# Shaping a minibinder for a DUF503 protein

The starting design is a helical minibinder of 94 residues, modelled against a DUF503 domain-containing protein from an Acidobacteriota bacterium. Its helix 2 lies across the target's strands and a neighbouring proline-containing loop, while helix 4 meets another loop. All structures and binding effects described here come from computation, and none is an experimental finding.

Target sequence: MRSRVVTFSFRTDVSGERQDQILNEIAGWKQIEGASHLNRDAKLGLLQRLCYAYVSHDADTDDVVRRLNEFPEIETASEPPRRHL

Starting design: DDLDYDVAYDLGKGPFVQFMLEIIAFIARIVAAALGPLPEGERRKRIREIERELIKIKKEVLKKYPDASPEELEKIILDRQDEYFIKLIEKLRQ

Co-folded model of the target and the binder:
Amino acid sequence: MRSRVVTFSFRTDVSGERQDQILNEIAGWKQIEGASHLNRDAKLGLLQRLCYAYVSHDADTDDVVRRLNEFPEIETASEPPRRHL
Amino acid sequence: DDLDYDVAYDLGKGPFVQFMLEIIAFIARIVAAALGPLPEGERRKRIREIERELIKIKKEVLKKYPDASPEELEKIILDRQDEYFIKLIEKLRQ
């Protein structure tokens, strides 16, 4: 069974240190099994700000997305697009 | 088709998040949007082209470095994908 993920991005005006603080806070949520940047070292700024979090099997993914969107530092959070195939 | 390959490499956690089809689609949508507005059909075509290239990079790295650790593989894949996007953006802005 594959883990469920949610994706989110930070706004451009959020420092790397603040991004790391928020990721560390999110990783402590009971609903979350881990949270990280997709590519912290990306040369493209738009890619550097992209993040993901693994959602626990028992958790409500929609609730996690809502909580993520409550951070003023997070530009968008959503469940990623599904690929049928 | 490609489902068996992706399922075999879907680890779901840790350094292999880049192999999840959902994450590939997310990245492709973000990059396509950054390249500028396109008619709907052309936008979808661009997204699928990016998705195919990201998957191709993943497959090539796994074949070339069969003994690398998961962390080494993730780093190599991310670096090559980053290089692909930089070149794509430069080419399309000319």
């Amino acid at each position: 069974m594959r883990s469920r993920v949610v994706t989110f991005s930070f706004r451009t005006d959020v420092s790397g240190e603040r991004q790391d603080q928020i990721l560390n806070e999110i990783a402590g949520w009971k609903q979350i099994e881990g949270a990280s940047h997709l590519n912290r070292d990306a040369k493209l700024g738009l890619l550097q700000r992209l993040c993901y979090a693994y959602v626990s099997h028992d958790a409500d993914t929609d609730d996690v997305v809502r909580r993520l969107n409550e951070f003023p530092e997070i530009e968008t959070a959503s469940e990623p697009p599904r690929r049928h195939l | 088709d490609d489902l068996d390959y992706d399922v075999a490499y879907d680890l779901g956690k840790g350094p292999f998040v880049q192999f999840m089809l959902e994450i590939i689609a997310f990245i492709a949508r973000i990059v396509a949007a950054a390249l500028g507005p396109l008619p709907e059909g052309e936008r979808r075509k661009r997204i699928r082209e990016i998705e195919r290239e990201l998957i191709k990079i993943k497959k090539e790295v796994l074949k070339k470095y069969p003994d690398a650790s998961p962390e080494e593989l993730e780093k190599i894949i991310l670096d090559r994908q980053d290089e692909y996007f930089i070149k794509l953006i430069e080419k399309l802005r000319q």

Helix 2 rests on the target's V5, T7, L38, L50, P80 and P81, and helix 4 on the target's N39, A42, K43, L44 and L47. Mutations are always in the binder. Each design is compared with the parent sequence, meaning the best one so far.

## Helix 2 and the loop before it

What happens when D10W, K13Y, I23A and R29Y are combined? D10 has no steady contact, K13 holds the target's Y54, I23 rests on its V5 and L38, and R29 on its P81. The set is predicted to weaken binding greatly, and no reliable pose emerges. Alanine may leave a gap at position 23, but any of the four mutations could be responsible.

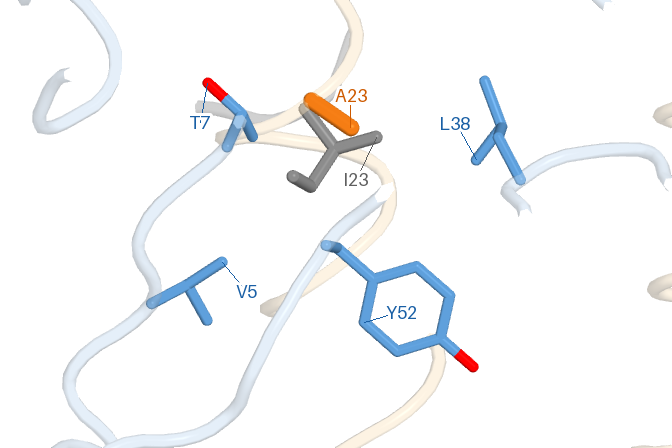
I23A is shown near the target's V5, T7, L38 and Y52, with the old side chain gray, the new one orange and target residues blue. Each close-up shows one of several predicted models, with close polar atoms joined by dashes; the description keeps to bonds found in a majority of the models.

What does D10P do alone? The aspartate sits in a loop, without lasting contact with the target. The mutation is predicted to be tolerated, with no clear gain, so the parent sequence stays. Proline makes no steady contact either, which probably explains the indifference, although the binder's F85 now touches the target's L44.

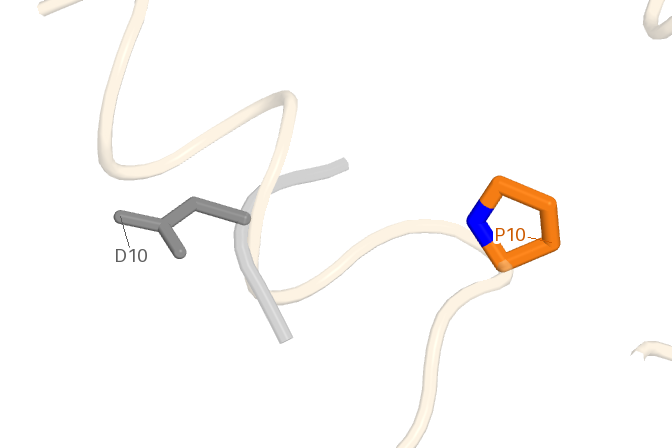
D10P is shown with the old binder laid onto the new pose and no target residue near enough to draw.

How does F26Q fare in the middle of helix 2? The phenylalanine lies against the target's T7, L38 and L50. Glutamine is predicted to strengthen binding and is carried forward. It forms hydrogen bonds to the target's T7 and S78 and contacts P80, suggesting that an amide suits these hydroxyl-bearing residues better than a ring does. The pose shifts too: the binder's F19 gains the target's S3, R4 and V5, while the binder's M20 and L21 lose contacts.

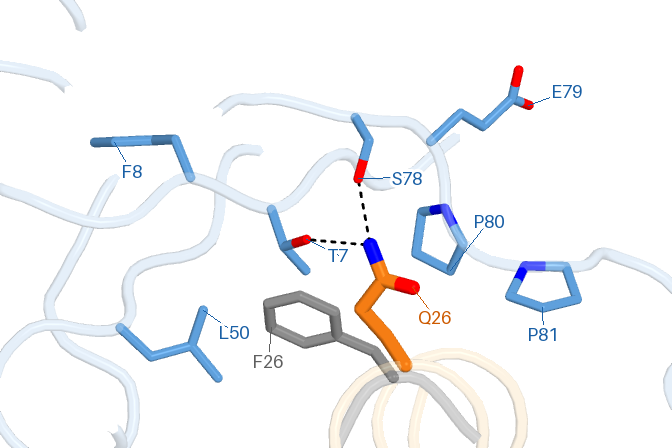
F26Q is shown among the target's T7, L50, S78, P80 and P81.

What follows from pairing F19Q with D82T? F19 covers the target's R2 through V5 and Y54, while D82 lies against its A42 and K43 and hydrogen-bonds to the backbone of K43 and L44. The result is a large predicted loss, with no dependable pose. Removing a broad aromatic contact and a backbone-binding carboxylate may undermine both helices, though their shares cannot be separated.

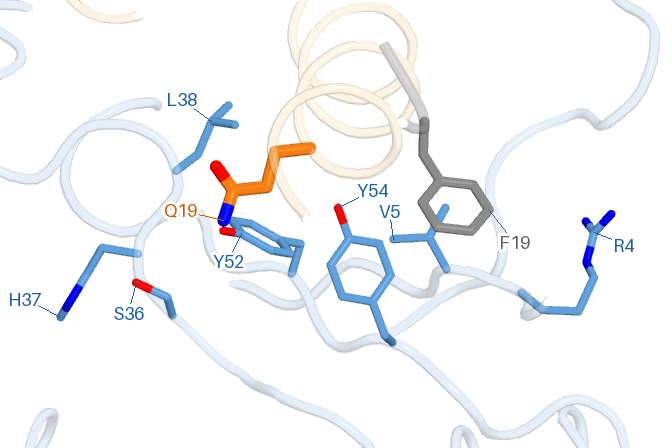
F19Q is laid onto the earlier design's pose, near the target's V5, L38, Y52 and Y54.

Where do D4K, G14I and E22L lead? D4 has no steady contact, G14 only grazes the target's Y54, and E22 rests on its P80 and forms a salt bridge with its R2. Together they are predicted to improve binding, and this design becomes the parent sequence. In a shifted pose, I14 meets the target's V5 and L22 meets its P80, R82 and L85, while K4 stays out of contact. The added nonpolar packing plausibly outweighs the lost salt bridge.

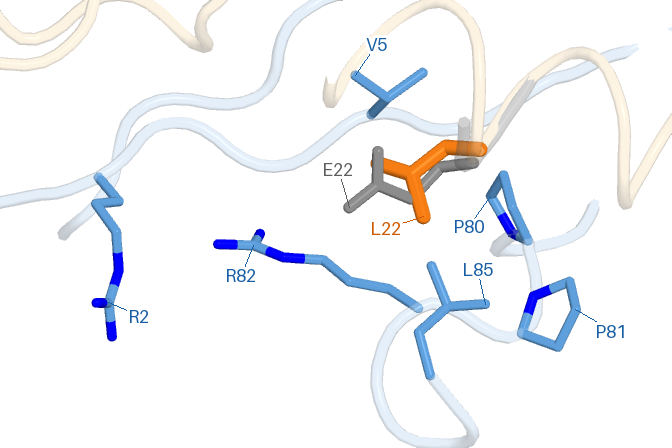
E22L is shown with the target's R2, V5, P80, R82 and L85.

How does position 26 respond to Q26Y? The glutamine hydrogen-bonds to the target's T7 and S78 and touches P80. Tyrosine is predicted to be severely damaging. Its ring lies on the target's T7, L50 and P81 but makes neither hydrogen bond, and the binder's F19, L22 and L30-side neighbourhood each give up a contact. Taken with the earlier phenylalanine, this suggests that the site prefers a slender polar side chain to an aromatic one.

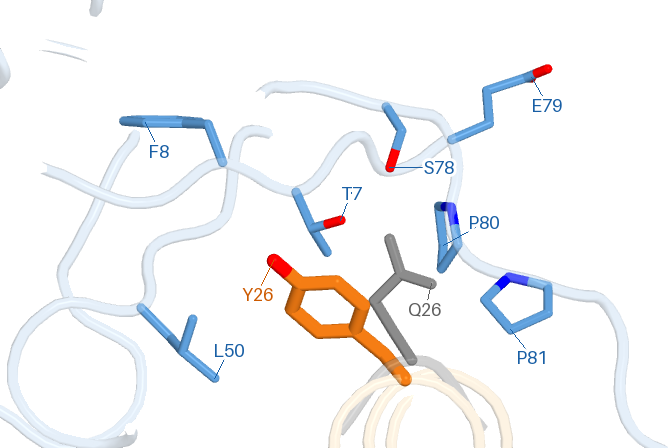
Q26Y is shown beside the target's T7, L50, S78 and P81.

What is the effect of K4D, I14G, L22V and Q81M? I14 touches the target's V5 and L22 its P80, R82 and L85, while K4 and Q81 have no stable partners. This design is predicted to impair binding and is dropped. G14 makes a backbone hydrogen bond to the target's Y52, and V22 contacts its P80 and R83. The pose moves, costing helix 4 its polar links to the target's N39 and D41. Smaller residues at 14 and 22 may support the parent's pose less well.

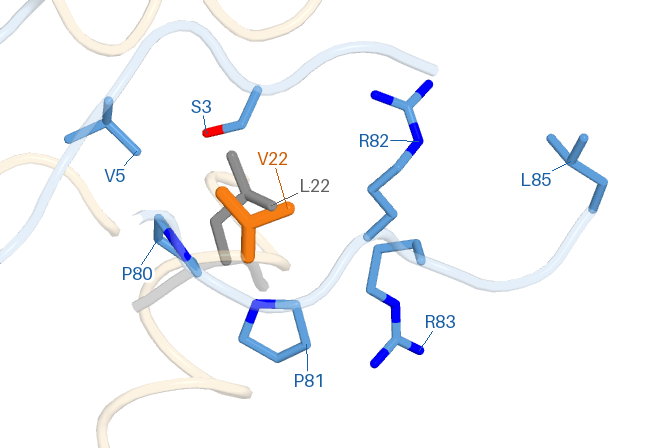
L22V is shown near the target's P80, R82, R83 and L85.

## The paired faces of helices 2 and 4

How do F19M, L22H, V31I and F85Y work together? On the target, F19 contacts V5, Y52 and Y54; L22 contacts P80, R82 and L85; V31 contacts L46; and F85 contacts L44 and L47. The combination gives a predicted loss. As the pose shifts, M19 lies on the target's L38 and Y52, I31 moves to its L47, and H22 finds no steady partner. Y85 adds hydrogen bonds to the backbone of the target's K43 and L44, but these apparently cannot offset the lost packing along helix 2.

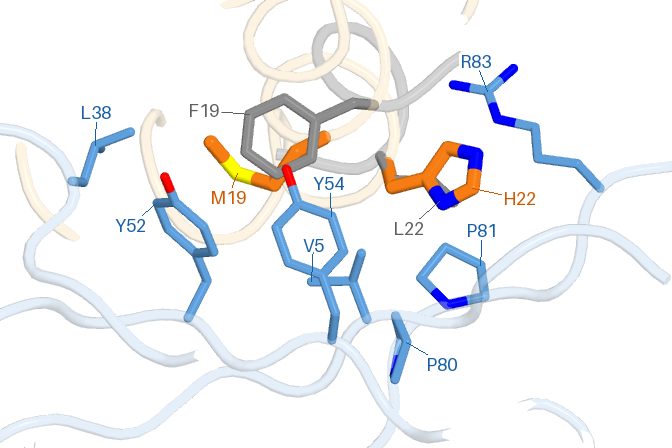
F19M and L22H are shown with the target's L38, Y52, Y54 and P80.

What comes of I23M with F85L? I23 touches the target's L38, and F85 its L44 and L47. The pair is predicted to be advantageous, and both mutations are kept. M23 spans the target's V5, T7 and L38, whereas the binder's L85 retains only L44. A salt bridge also appears between the binder's E51 and the target's R83. Methionine's long, flexible side chain may fit the strand surface better, although neither mutation is tested alone.

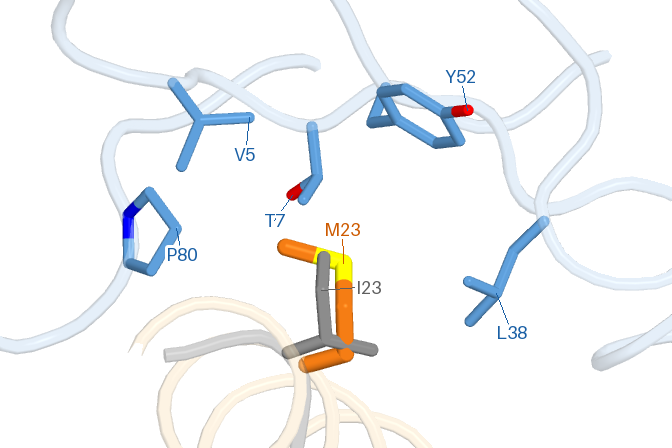
I23M is shown against the target's V5, T7 and L38.

What do Q18E, R29H, I30L and E74K bring? Q18 rests on the target's H84, R29 on its P81 and I30 on its L50, while E74 brushes its L38. A predicted gain makes this the new parent sequence. E18 forms a salt bridge with the target's R2, K74 hydrogen-bonds to its Y52, and H29 and L30 keep the old partners. The new polar pairings may explain the gain. Meanwhile the binder's Q26 loses its bond to the target's S78 but keeps the one to T7.

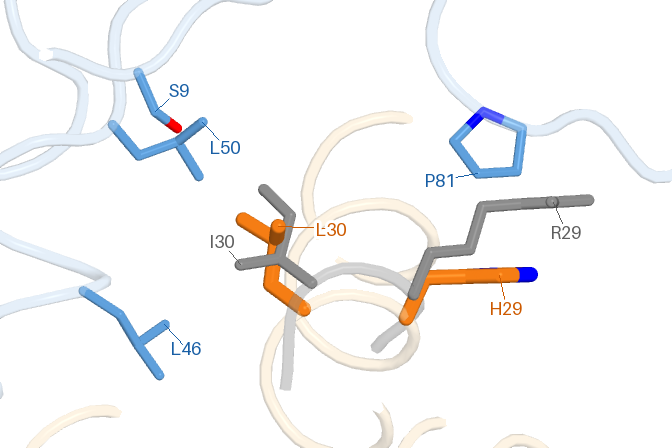
I30L and R29H are shown near the target's L46, L50 and P81.

How do K74F and L85Y affect helix 4? K74 hydrogen-bonds to the target's Y52, and the binder's L85 touches the target's L44. These mutations are predicted to weaken binding sharply. F74 settles on the target's L38 and Y85 on its L44 and L47, but the Y52 bond disappears, as does the bond from the binder's D79 to the target's N39. The two rings may disturb the seating of helix 4 while sacrificing polar contacts.

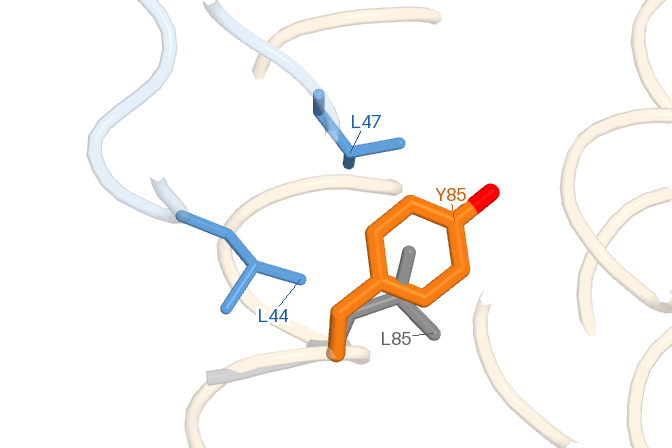
L85Y is shown beside the target's L44 and L47.

What about I14A, E18R, D82Y and I86V together? I14 touches the target's S3 and V5, E18 pairs with its R2, and D82 and I86 hold its K43 and L44. Binding is predicted to be heavily impaired, and the complex cannot be modelled with confidence. Likely contributors include an arginine facing the target's R2 and the loss of the aspartate that binds the target's backbone.

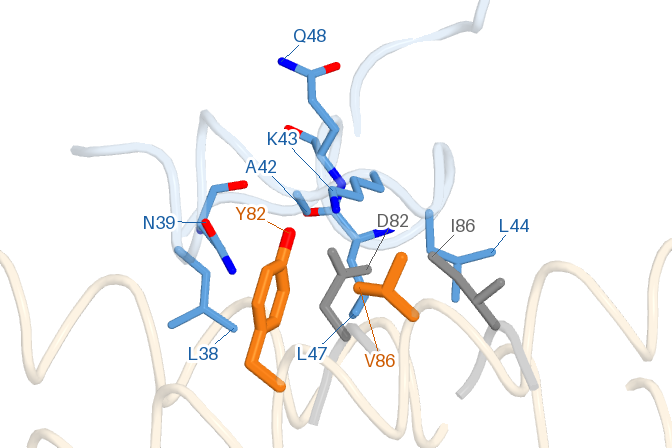
D82Y and I86V are laid onto the earlier design's pose, near the target's A42, K43, L44 and L47.

## The rim and the nonpolar centre

What changes with L3V, A25G and R43Q? A25 rests on the target's P81, while L3 and R43 make no lasting contact. Predicted binding is essentially unchanged, and the parent sequence is retained. G25 only skims the target's P81, and the other two positions remain free, so the alanine's small contact seems to contribute little.

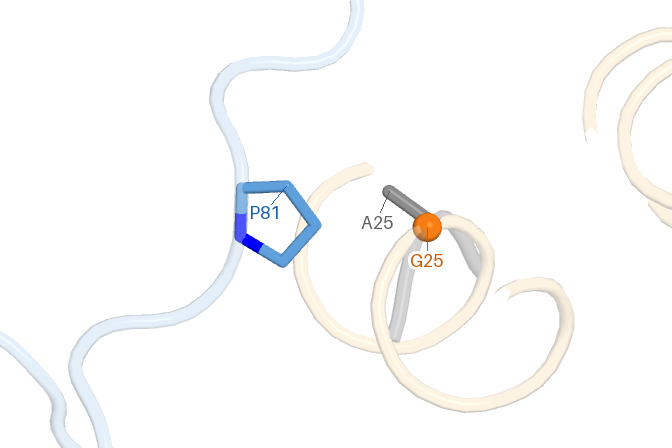
A25G is shown next to the target's P81.

How does a design with K13L, F19Q, I27M and L78E perform? On the target, K13 contacts S3, E33 and Y54; F19 covers L38, Y52 and Y54; I27 touches L38 and L47; and L78 touches L38 and N39. The predicted loss is large. Q19 hydrogen-bonds to both target tyrosines and M27 keeps the old contacts, but L13 disengages and neither Q19 nor E78 packs against the target's L38. Polar groups probably make poor replacements around this leucine.

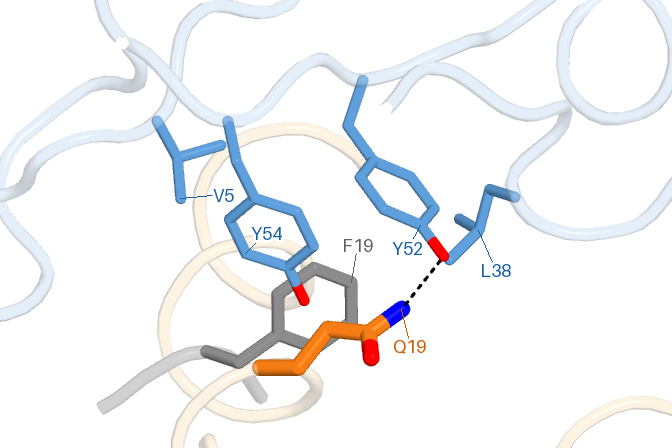
F19Q is shown with the target's V5, L38, Y52 and Y54.

What results from I27V, V31E, L85R and I86T? The original residues cover the target's L38, L44, L46 and L47, with I86 also touching its K43. The set is predicted to be highly damaging and yields no trustworthy pose. Smaller, polar and charged side chains presumably match this leucine-rich surface poorly, though no single mutation can be blamed.

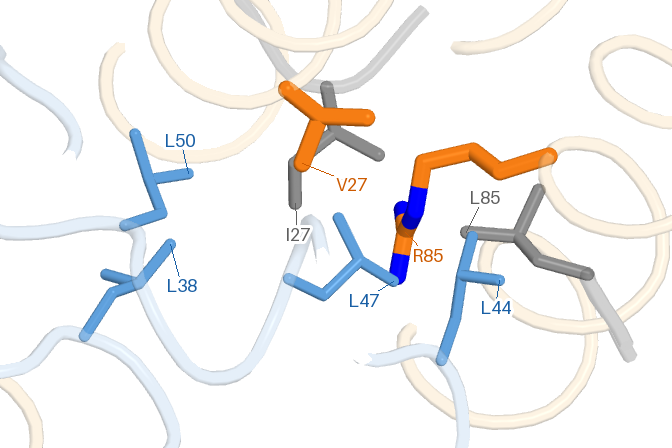
I27V and L85R are shown near the target's L38, L44, L47 and L50.

What does L3V do by itself? L3, in helix 1, has no steady contact in the parent sequence. The mutation is predicted to be neutral and is not kept. Valine also stays clear of the target, consistent with a position outside the working interface.

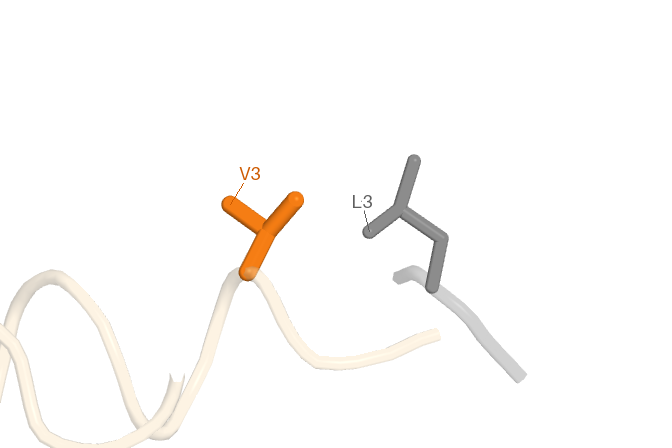
L3V is shown with the old binder laid onto the new pose and no target residue close enough to draw.

And what of L3V and A25G combined with E49A? Of the original residues, only A25 holds a target contact, at P81. The design is predicted to be tolerated without a clear advantage, so the parent sequence stands. G25 grazes the target's P81 and R83, V3 and A49 make no steady contact, and the binder's I55 picks up the target's L85. These peripheral changes appear to matter little.

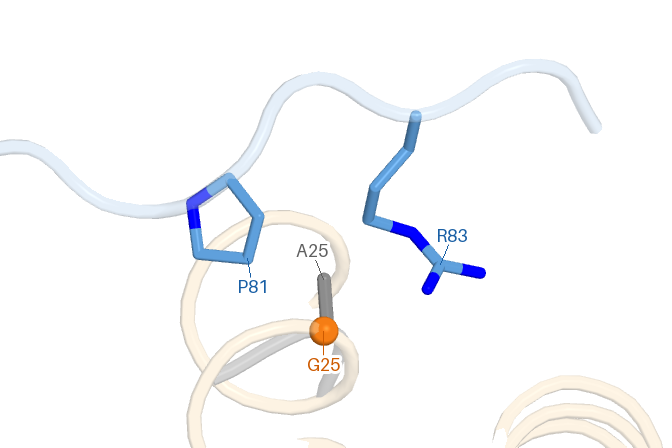
A25G is shown near the target's P81 and R83.

## What the predictions favor

The best design carries D4K, G14I, Q18E, E22L, I23M, F26Q, R29H, I30L, E74K and F85L. It has a confidently modelled interface and is predicted to bind far better than the starting design.

Final design: DDLKYDVAYDLGKIPFVEFMLLMIAQIAHLVAAALGPLPEGERRKRIREIERELIKIKKEVLKKYPDASPEELKKIILDRQDEYLIKLIEKLRQ

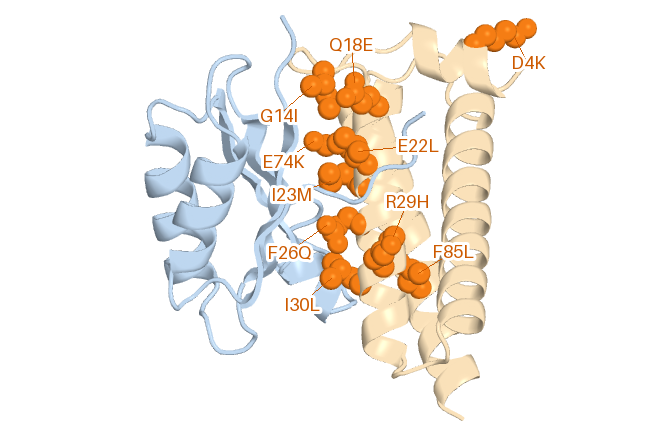
The final complex shows the target in pale blue and the binder in pale orange, with side chains that differ from the start as orange spheres.

The predictions favor nonpolar binder side chains over the target's strands and leucines: isoleucine at 14, phenylalanine at 19, methionine at 23, and aliphatic residues at 27, 30, 31, 78, 85 and 86. Leucine at binder position 22 suits the target's P80.

They also favor well-placed polar groups. The clearest evidence, from single mutations, supports binder Q26 bonding to the target's T7. Designs with several mutations lend less direct support to binder E18 beside the target's R2, binder K74 beside its Y52, and binder D82 against the backbone of its K43 and L44.

Binder positions 3, 10, 25, 43 and 49 accept the substitutions tried with little predicted effect. The predictions argue against aromatic rings at binder position 26 and, more tentatively, against replacing F19 or D82, putting tyrosine at 85, or turning polar and charged side chains toward the target's leucines.